# Fitting a helical minibinder to an anti-sigma factor kinase

A binder at this site must cover hydrophobic side chains without stranding the charged groups beside them. The target, a serine/threonine protein kinase anti-sigma regulatory factor from Marinobacter, presents a nonpolar helical patch, an acidic helical face and a loop with backbone groups available for hydrogen bonding. Our 83-residue minibinder meets them with its helices 2 and 3. All structures and binding effects here are model predictions, not experimental observations.

Target sequence: MKLTVSANDSVSDVLSETEAALNGVAEDIIHECQIIIDEFMANMKHHVFPATPATEWTLELEKTQTGVTIKFRYAGKKFDPASACGYVADCPIERRDIGGLGLILIYSLSDDQHFNYLNGMNEWTIKKHF

Starting binder: MKELVEILLKYLEEKEGLKMNENDKIFYRDAFTALLRQLKKNGGESKAMEKISKKILKALFKDTNVNVDDFYDFLIKEFEKAQ

Predicted structure:
Amino acid sequence: MKLTVSANDSVSDVLSETEAALNGVAEDIIHECQIIIDEFMANMKHHVFPATPATEWTLELEKTQTGVTIKFRYAGKKFDPASACGYVADCPIERRDIGGLGLILIYSLSDDQHFNYLNGMNEWTIKKHF
Amino acid sequence: MKELVEILLKYLEEKEGLKMNENDKIFYRDAFTALLRQLKKNGGESKAMEKISKKILKALFKDTNVNVDDFYDFLIKEFEKAQ
């Protein structure tokens, strides 16, 4: 499944498409994927769309033999979620990025995360194993 | 919600003996706020949400001695009182 998402897209519609794309996957894994996607969408809505309301980003879902792969692709300035303090306990309060909310749930629910930035495109890959 | 998050932090300090600096407290406040928000969105406690919540808590307490099952039981008890 591949979706282009903008500020005007319904969260519930995206999460319904997620469930449909993962048909046959264990229910708890589908719910975890929906939480991951919900948290990413909230992050974009709160921290990206106010400054760049025409921004579009891409959600890709792939069901493999060993798990689920979730890819978030978003153009613009490099934003590596691992550099956000929201998932590290020792981050100074003055360096707290407003993008920290929700990222800890994504890290907590995923098995692997990989970030790549190439040609002005951020790509954040989340993997969940069966 | 804010009151419940502070109750959870107090539990970590008093019952589990977890030493937290101010950045640790901010980290756990943000994490518990997000978790409680997801619990509410998903209709409260269920078998699926218990499994998901404990997975999140296990990651949060990975390098600590906090008992995840005991913490979850306390969290759910307090969450249900607030409903």

Each trial is compared with the baseline, the best design so far, and its mutations are dropped unless it becomes the new baseline. Mutated residues always belong to the binder, and the partners they touch belong to the target.

## Helix 2 and the surfaces it crosses

Trial 1 is N23V+K41I. N23 rests on the target's D90 and hydrogen bonds to the backbone of C91 and I93, while K41 forms a salt bridge with D38. The pair comes out behind in the prediction. V23 finds no lasting partner and I41 only grazes D38, which the binder's R37 now bridges. Branched hydrocarbons probably suit these polar spots poorly, though either mutation could be responsible.

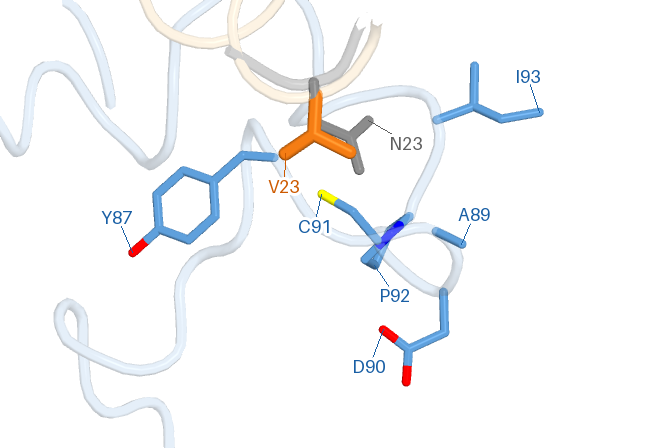
N23V beside target Y87 and A89 through I93, with the old side chain gray, the new one orange and target residues blue. Dashes in these pictures mark polar contacts in a single prediction; the description keeps to bonds found in a majority of the models.

Trial 2, N23Y+A34I, changes the same loop-binding asparagine and an alanine lying against target L105. This design comes out far behind in the prediction, with no reliable placement on the target. Both side chains are much larger, so crowding at either position is plausible.

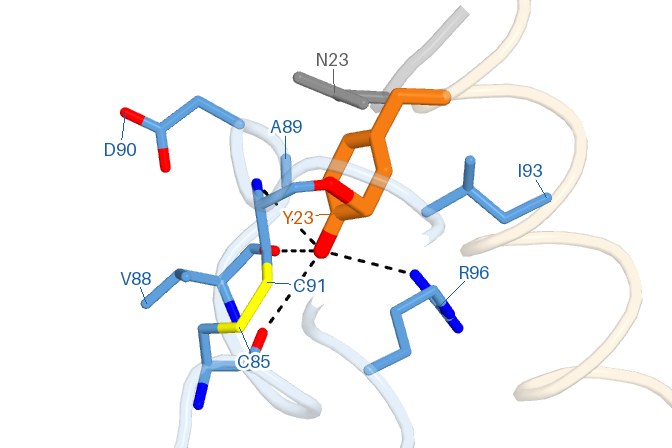
N23Y with target C85, V88, A89, D90, C91, I93 and R96.

In trial 3, F27Y+Q38R, the binder's F27 starts against Y87, V88, A89 and I104, and its Q38 touches I35 and hydrogen bonds to target D38 and E39. The prediction puts the variant behind. R38 makes salt bridges to both carboxylates, but Y27 only brushes Y87 and I104. The new ion pairs may not repay the cost of shedding water, or the looser ring may outweigh them.

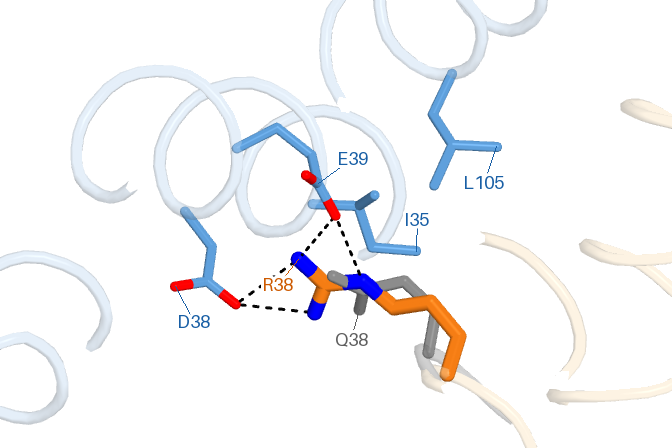
Q38R facing target I35, D38, E39 and L105.

Trial 4, N23G+L60V, trims the asparagine on the loop and a leucine touching target I104. The result is about level with the baseline. G23 barely reaches A89, and V60 skims I104 and S108. The asparagine's hydrogen bonds thus seem dispensable here, which suggests that an ill-fitting side chain at 23 costs more than having none.

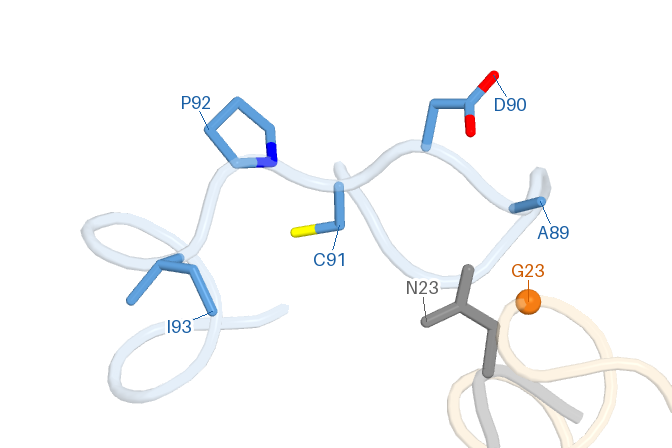
N23G next to target A89, D90, C91, P92 and I93.

Trial 5, A34P+L60K, alters the residues contacting target L105 and I104, respectively. It falls far behind in the prediction, and the model cannot settle on a complex. Proline interrupts a helix's backbone hydrogen bonds, and lysine brings charge to a nonpolar patch; either could be enough.

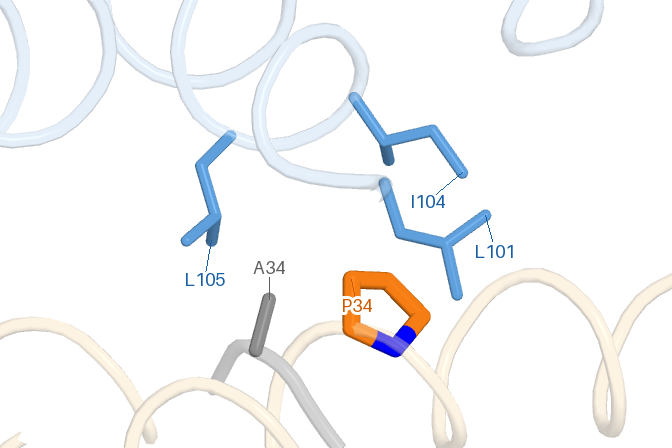
A34P opposite target L101, I104 and L105.

## Helix 3 at the acidic rim, and the ring at 27

Trial 6 is F27Y+A48I. F27 lies between the target's loop and I104, while A48 scarcely reaches H31. This combination comes out ahead in the prediction and becomes the baseline. I48 lies across target E27, D28 and H31, and the binder's M49 now meets I35; Y27 keeps a firm contact only with I104. The larger side chain at 48 is the likelier contributor, since it covers surface that alanine cannot reach, but it has not been tested alone.

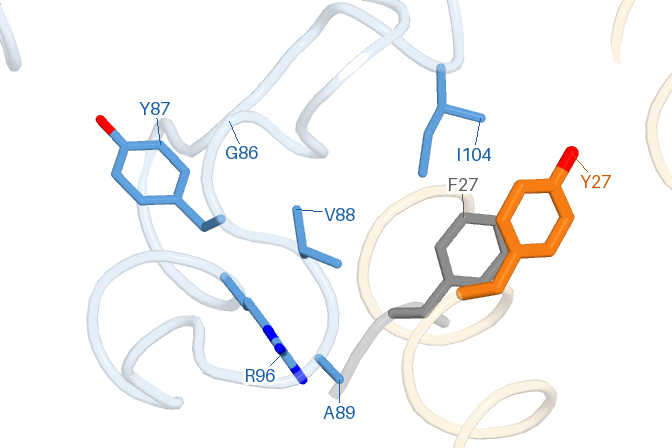
F27Y among target G86, Y87, V88, A89, R96 and I104.

Trial 7, T33F+I48T, replaces a threonine with no regular partner and the isoleucine on target E27, D28 and H31. Here the prediction places the design behind. F33 finds nothing to hold, T48 loses E27, and the binder's M49 leaves I35, although its N42 gains a hydrogen bond to H31. Threonine probably covers the rim less well than isoleucine.

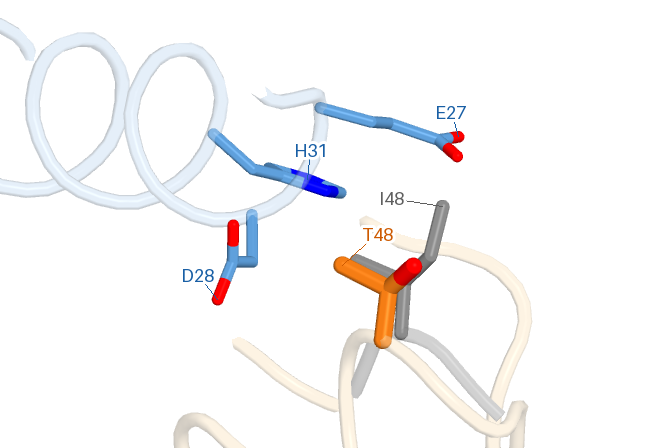
I48T against target E27, D28 and H31.

Trial 8 makes Y27F+K51R, where Y27 touches target I104 and K51 both leans on D28 and forms a salt bridge with it. The prediction is essentially unchanged. F27 touches I104 only lightly, and R51 keeps the salt bridge. Unless the effects cancel, the tyrosine hydroxyl matters little in this background, and either positive residue serves at 51.

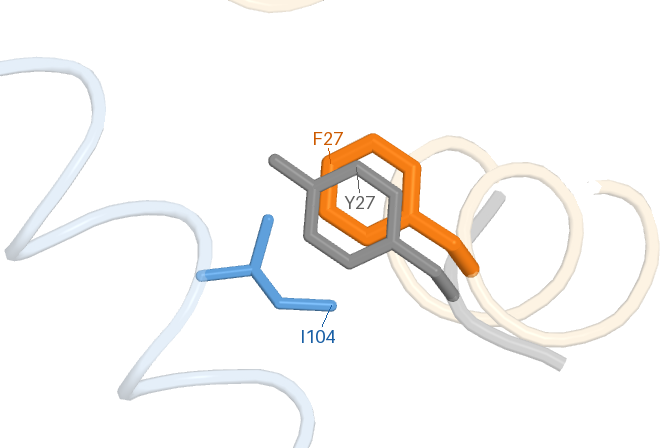
Y27F beside target I104.

Trial 9, I48P+K51N, changes both of the binder residues lying on target D28. The design comes out far behind in the prediction. P48 just grazes D28 and H31, N51 makes no salt bridge, and the binder's M49 again loses I35. Coverage and charge pairing disappear together, and proline may also distort helix 3.

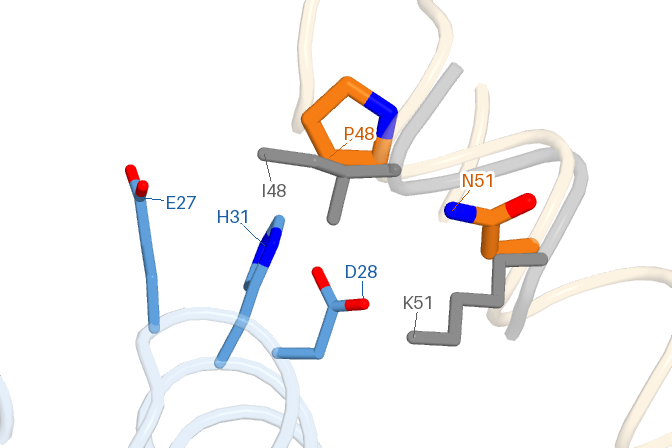
I48P and K51N near target E27, D28 and H31.

Trial 10, T33R+K51F, revisits the unengaged threonine and the lysine paired with target D28. In the prediction it ends up behind. R33 has no consistent partner, F51 rests on D28 without balancing its charge, and the binder's I48 slips off that aspartate. Alongside the tolerated arginine at 51, this suggests that positive charge is useful there.

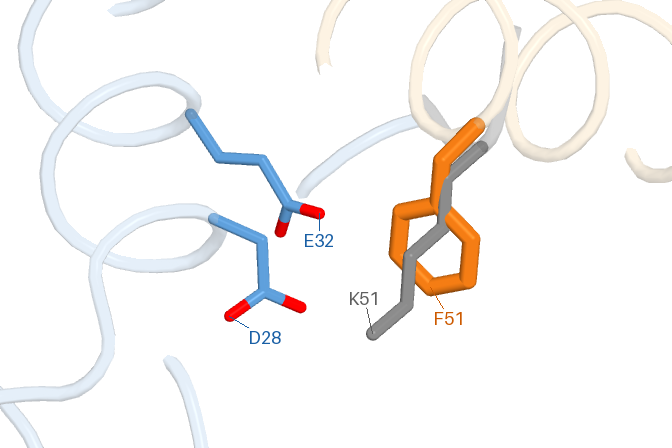
F51, introduced by K51F, with target D28 and E32.

## The loop around R96 and the neighbouring helices

Trial 11 is D24E+I26Q. D24 makes no sustained contact, and I26 lies against target R96. The variant comes out ahead in the prediction, so both mutations pass into the baseline. E24 reaches A89, Q26 touches I93 and R96, and the binder's N23 settles against C91 and P92 with a hydrogen bond to the I93 backbone. Longer, flexible polar side chains may let helix 2 sit better on this partly polar loop, though their shares cannot be separated.

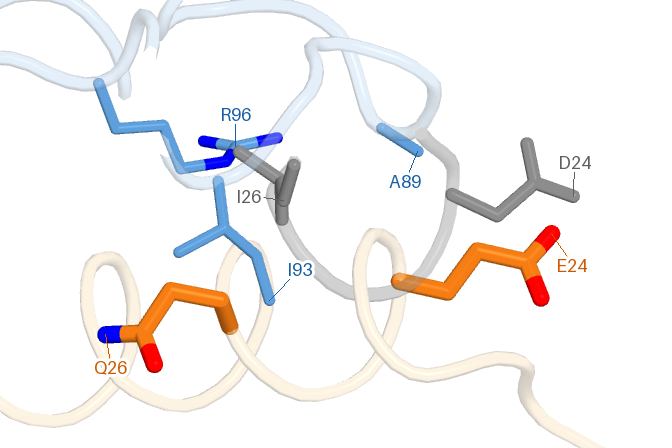
I26Q and D24E with target A89, I93 and R96.

In trial 12, I56D+L60K, I56 starts against target L105, S108 and L109, while L60 now only skims I104 and S108. The prediction leaves this design far behind, without a dependable bound arrangement. A carboxylate among leucines would be costly to bury. L60K also appeared in an earlier large loss, however, so the aspartate cannot take all the blame.

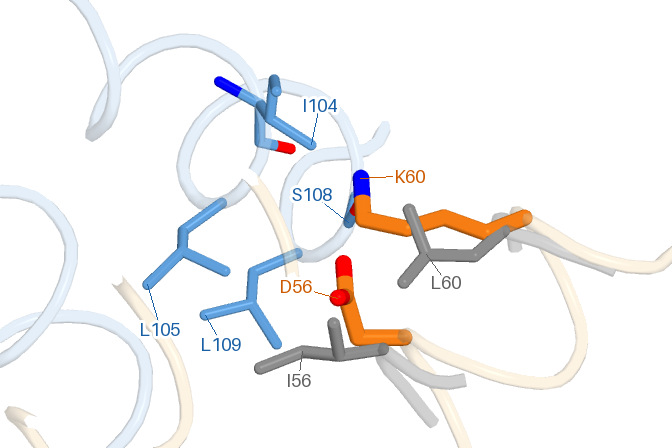
I56D and L60K, laid onto the earlier design's pose, with target I104, L105, S108 and L109.

Trial 13, Q26I+I48M, swaps the glutamine on target I93 and R96 and the isoleucine on E27, D28 and H31. It comes out behind in the prediction. Both replacements keep the same partners, so their own contacts do not explain the loss. Elsewhere, the binder's Y27 and D30 lose R96, the latter giving up a salt bridge, and its A34 leaves L101, perhaps because helix 2 shifts slightly.

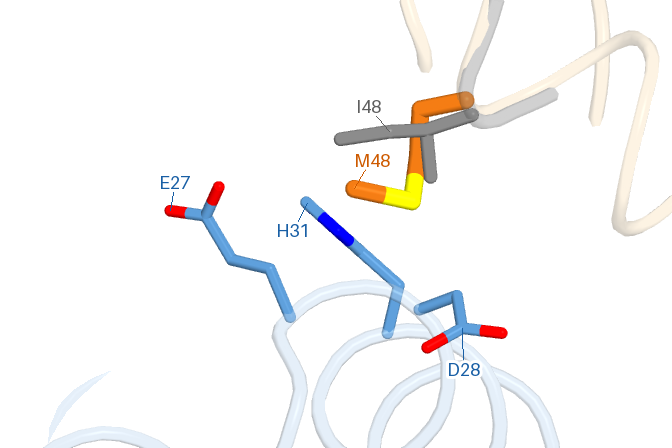
I48M over target E27, D28 and H31.

Trial 14, E22R+E24R, reverses two charges: E22 hardly touches target I93, and E24 rests on A89. The design comes out roughly even in the prediction. R22 lies on I93 and forms a salt bridge with E94, while R24 keeps A89. The added ion pair brings no net benefit, perhaps because it is exposed to water, and reach may matter more than charge at 24.

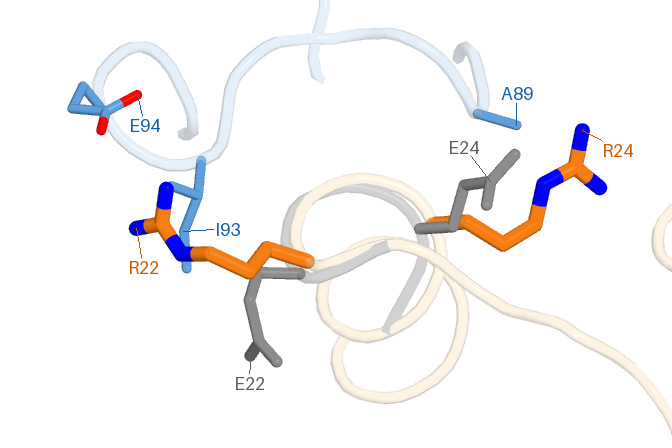
E22R and E24R alongside target A89, I93 and E94.

Trial 15 is Y27I+A34F. In this baseline Y27 spans target Y87, V88, A89, R96 and I104, and A34 sits on L101 and L105. The pair lands far behind in the prediction. I27 retains only Y87 and R96. F34 adds I35, but the binder's N23, Q26 and A31 lose C91, I93 and I104, respectively. Isoleucine probably cannot fill the ring's place, and bulk at 34 may push helix 2 away.

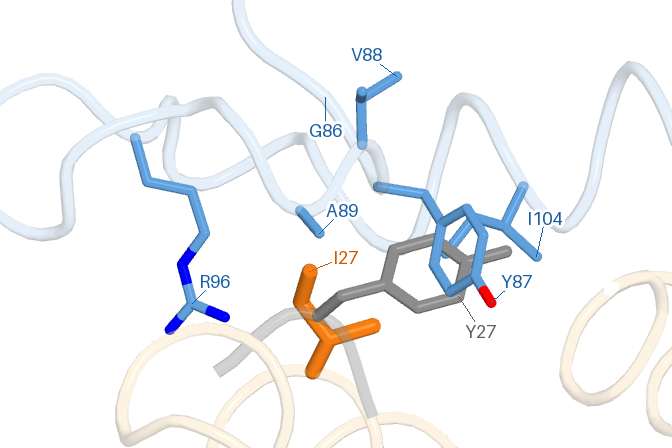
Y27I surrounded by target G86, Y87, V88, A89, R96 and I104.

## The contact face of helix 3

Trial 16, I48F+I52K, changes the isoleucine on the acidic rim and the one lying on target H31, E32 and I35. It comes out far behind in the prediction, and no trustworthy complex emerges. Despite the nearby acids, position 52 may be too enclosed for a charge, or a rigid ring may not fit at 48.

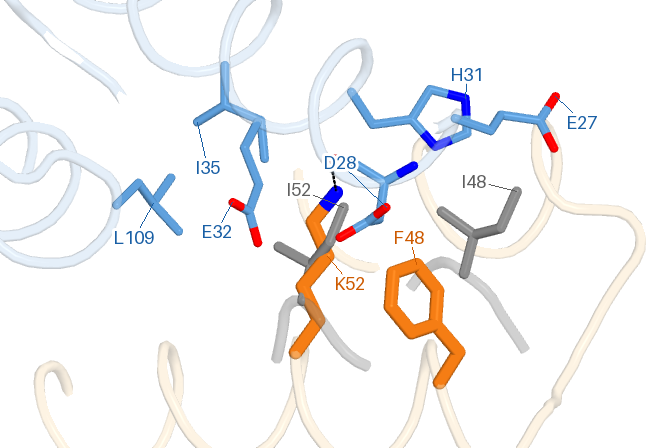
I52K and I48F with target E27, D28, H31, E32, I35 and L109.

Trial 17 is L35R+K55R. The binder's L35 only brushes target L105, and K55 forms a salt bridge with E32 while lying near the like-charged K128. The prediction puts the variant far behind, with its position on the target uncertain. Since K55R preserves charge, I suspect L35R, which puts a charge near L105 and may disturb the binder's own core, but neither is tested alone.

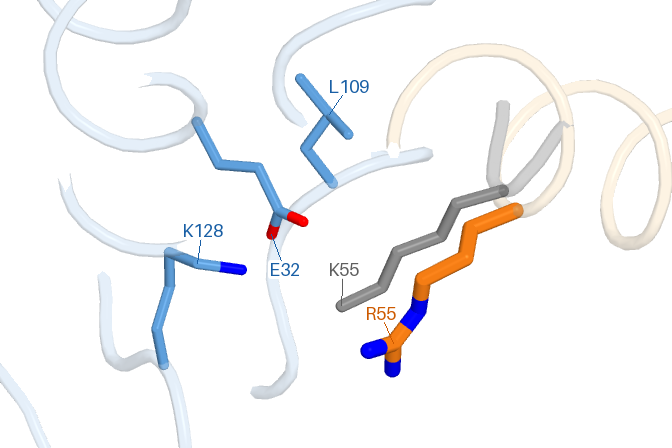
K55R, laid onto the earlier design's pose, with target E32, L109 and K128.

Trial 18, N23K+I52L, replaces the asparagine against target C91, P92 and I93 and the isoleucine on H31, E32 and I35. This one finishes far behind in the prediction. L52 keeps its partners and adds L109. K23 moves to A89 and D90 without the backbone hydrogen bond, and the binder's Y27 loses V88, A89 and R96. Because glycine was tolerated at 23, the lysine's bulk or charge seems a likelier problem than the missing bond, though leucine's different shape may contribute.

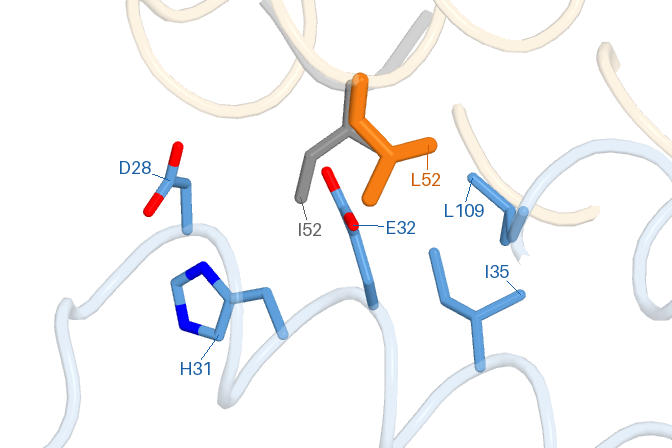
I52L against target D28, H31, E32, I35 and L109.

Trial 19, E22Y+I56Y, exchanges a glutamate at the edge of target I93 and the isoleucine on L105, S108 and L109. The design comes out far behind in the prediction. Y22 rests on I93, Y56 trades L109 for I104, and the binder's I52 picks up L109 as its I48 loses D28. A large ring with a polar tip probably fits the patch poorly and displaces helix 3.

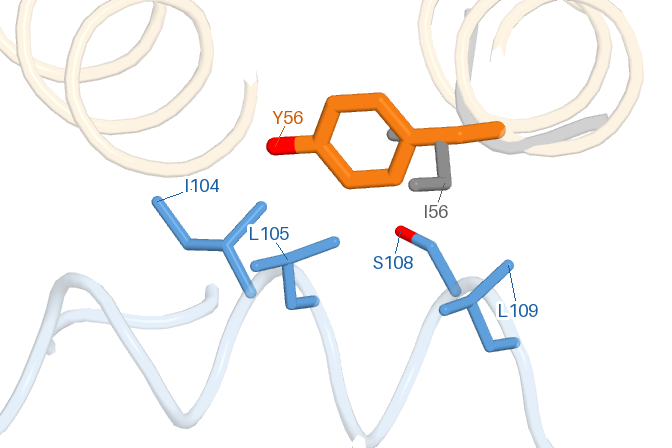
I56Y with target I104, L105, S108 and L109.

## The whole interface

The best design is that of trial 11, carrying D24E+I26Q+F27Y+A48I. It comes out far ahead of the start in the prediction, with a confidently modelled interface.

Final binder: MKELVEILLKYLEEKEGLKMNENEKQYYRDAFTALLRQLKKNGGESKIMEKISKKILKALFKDTNVNVDDFYDFLIKEFEKAQ

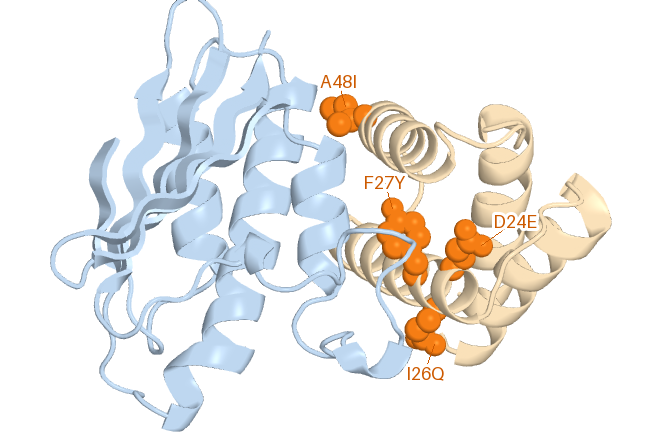
The final complex, with the target pale blue, the binder pale orange and side chains that differ from the start as orange spheres.

Because every trial changes two residues, the preferences at individual positions remain inferences. On helix 2, the predictions favor an aromatic ring at 27 between the target's loop and I104, and a small residue at 34 against L101 and L105. Along the loop they favor asparagine at 23, with glycine tolerated, a long side chain of either charge at 24, and glutamine at 26. The binder's D30 pairs with target R96, and its Q38 and K41 supply polar partners for target D38 and E39.

On helix 3, the predictions favor isoleucine at 48, 52 and 56, running from the acidic rim past target I35 to L105 and L109. Beside these sit a positive residue at 51 for target D28 and a lysine at 55 for E32. They disfavor designs with proline in either helix, bulky replacements at 23, 34 or 56, or charges at the binder's nonpolar positions 35, 52, 56 and 60. Extra salt bridges bring no predicted gain in the combinations tried, so this target seems chiefly to want close-fitting nonpolar side chains bordered by compatible polar ones.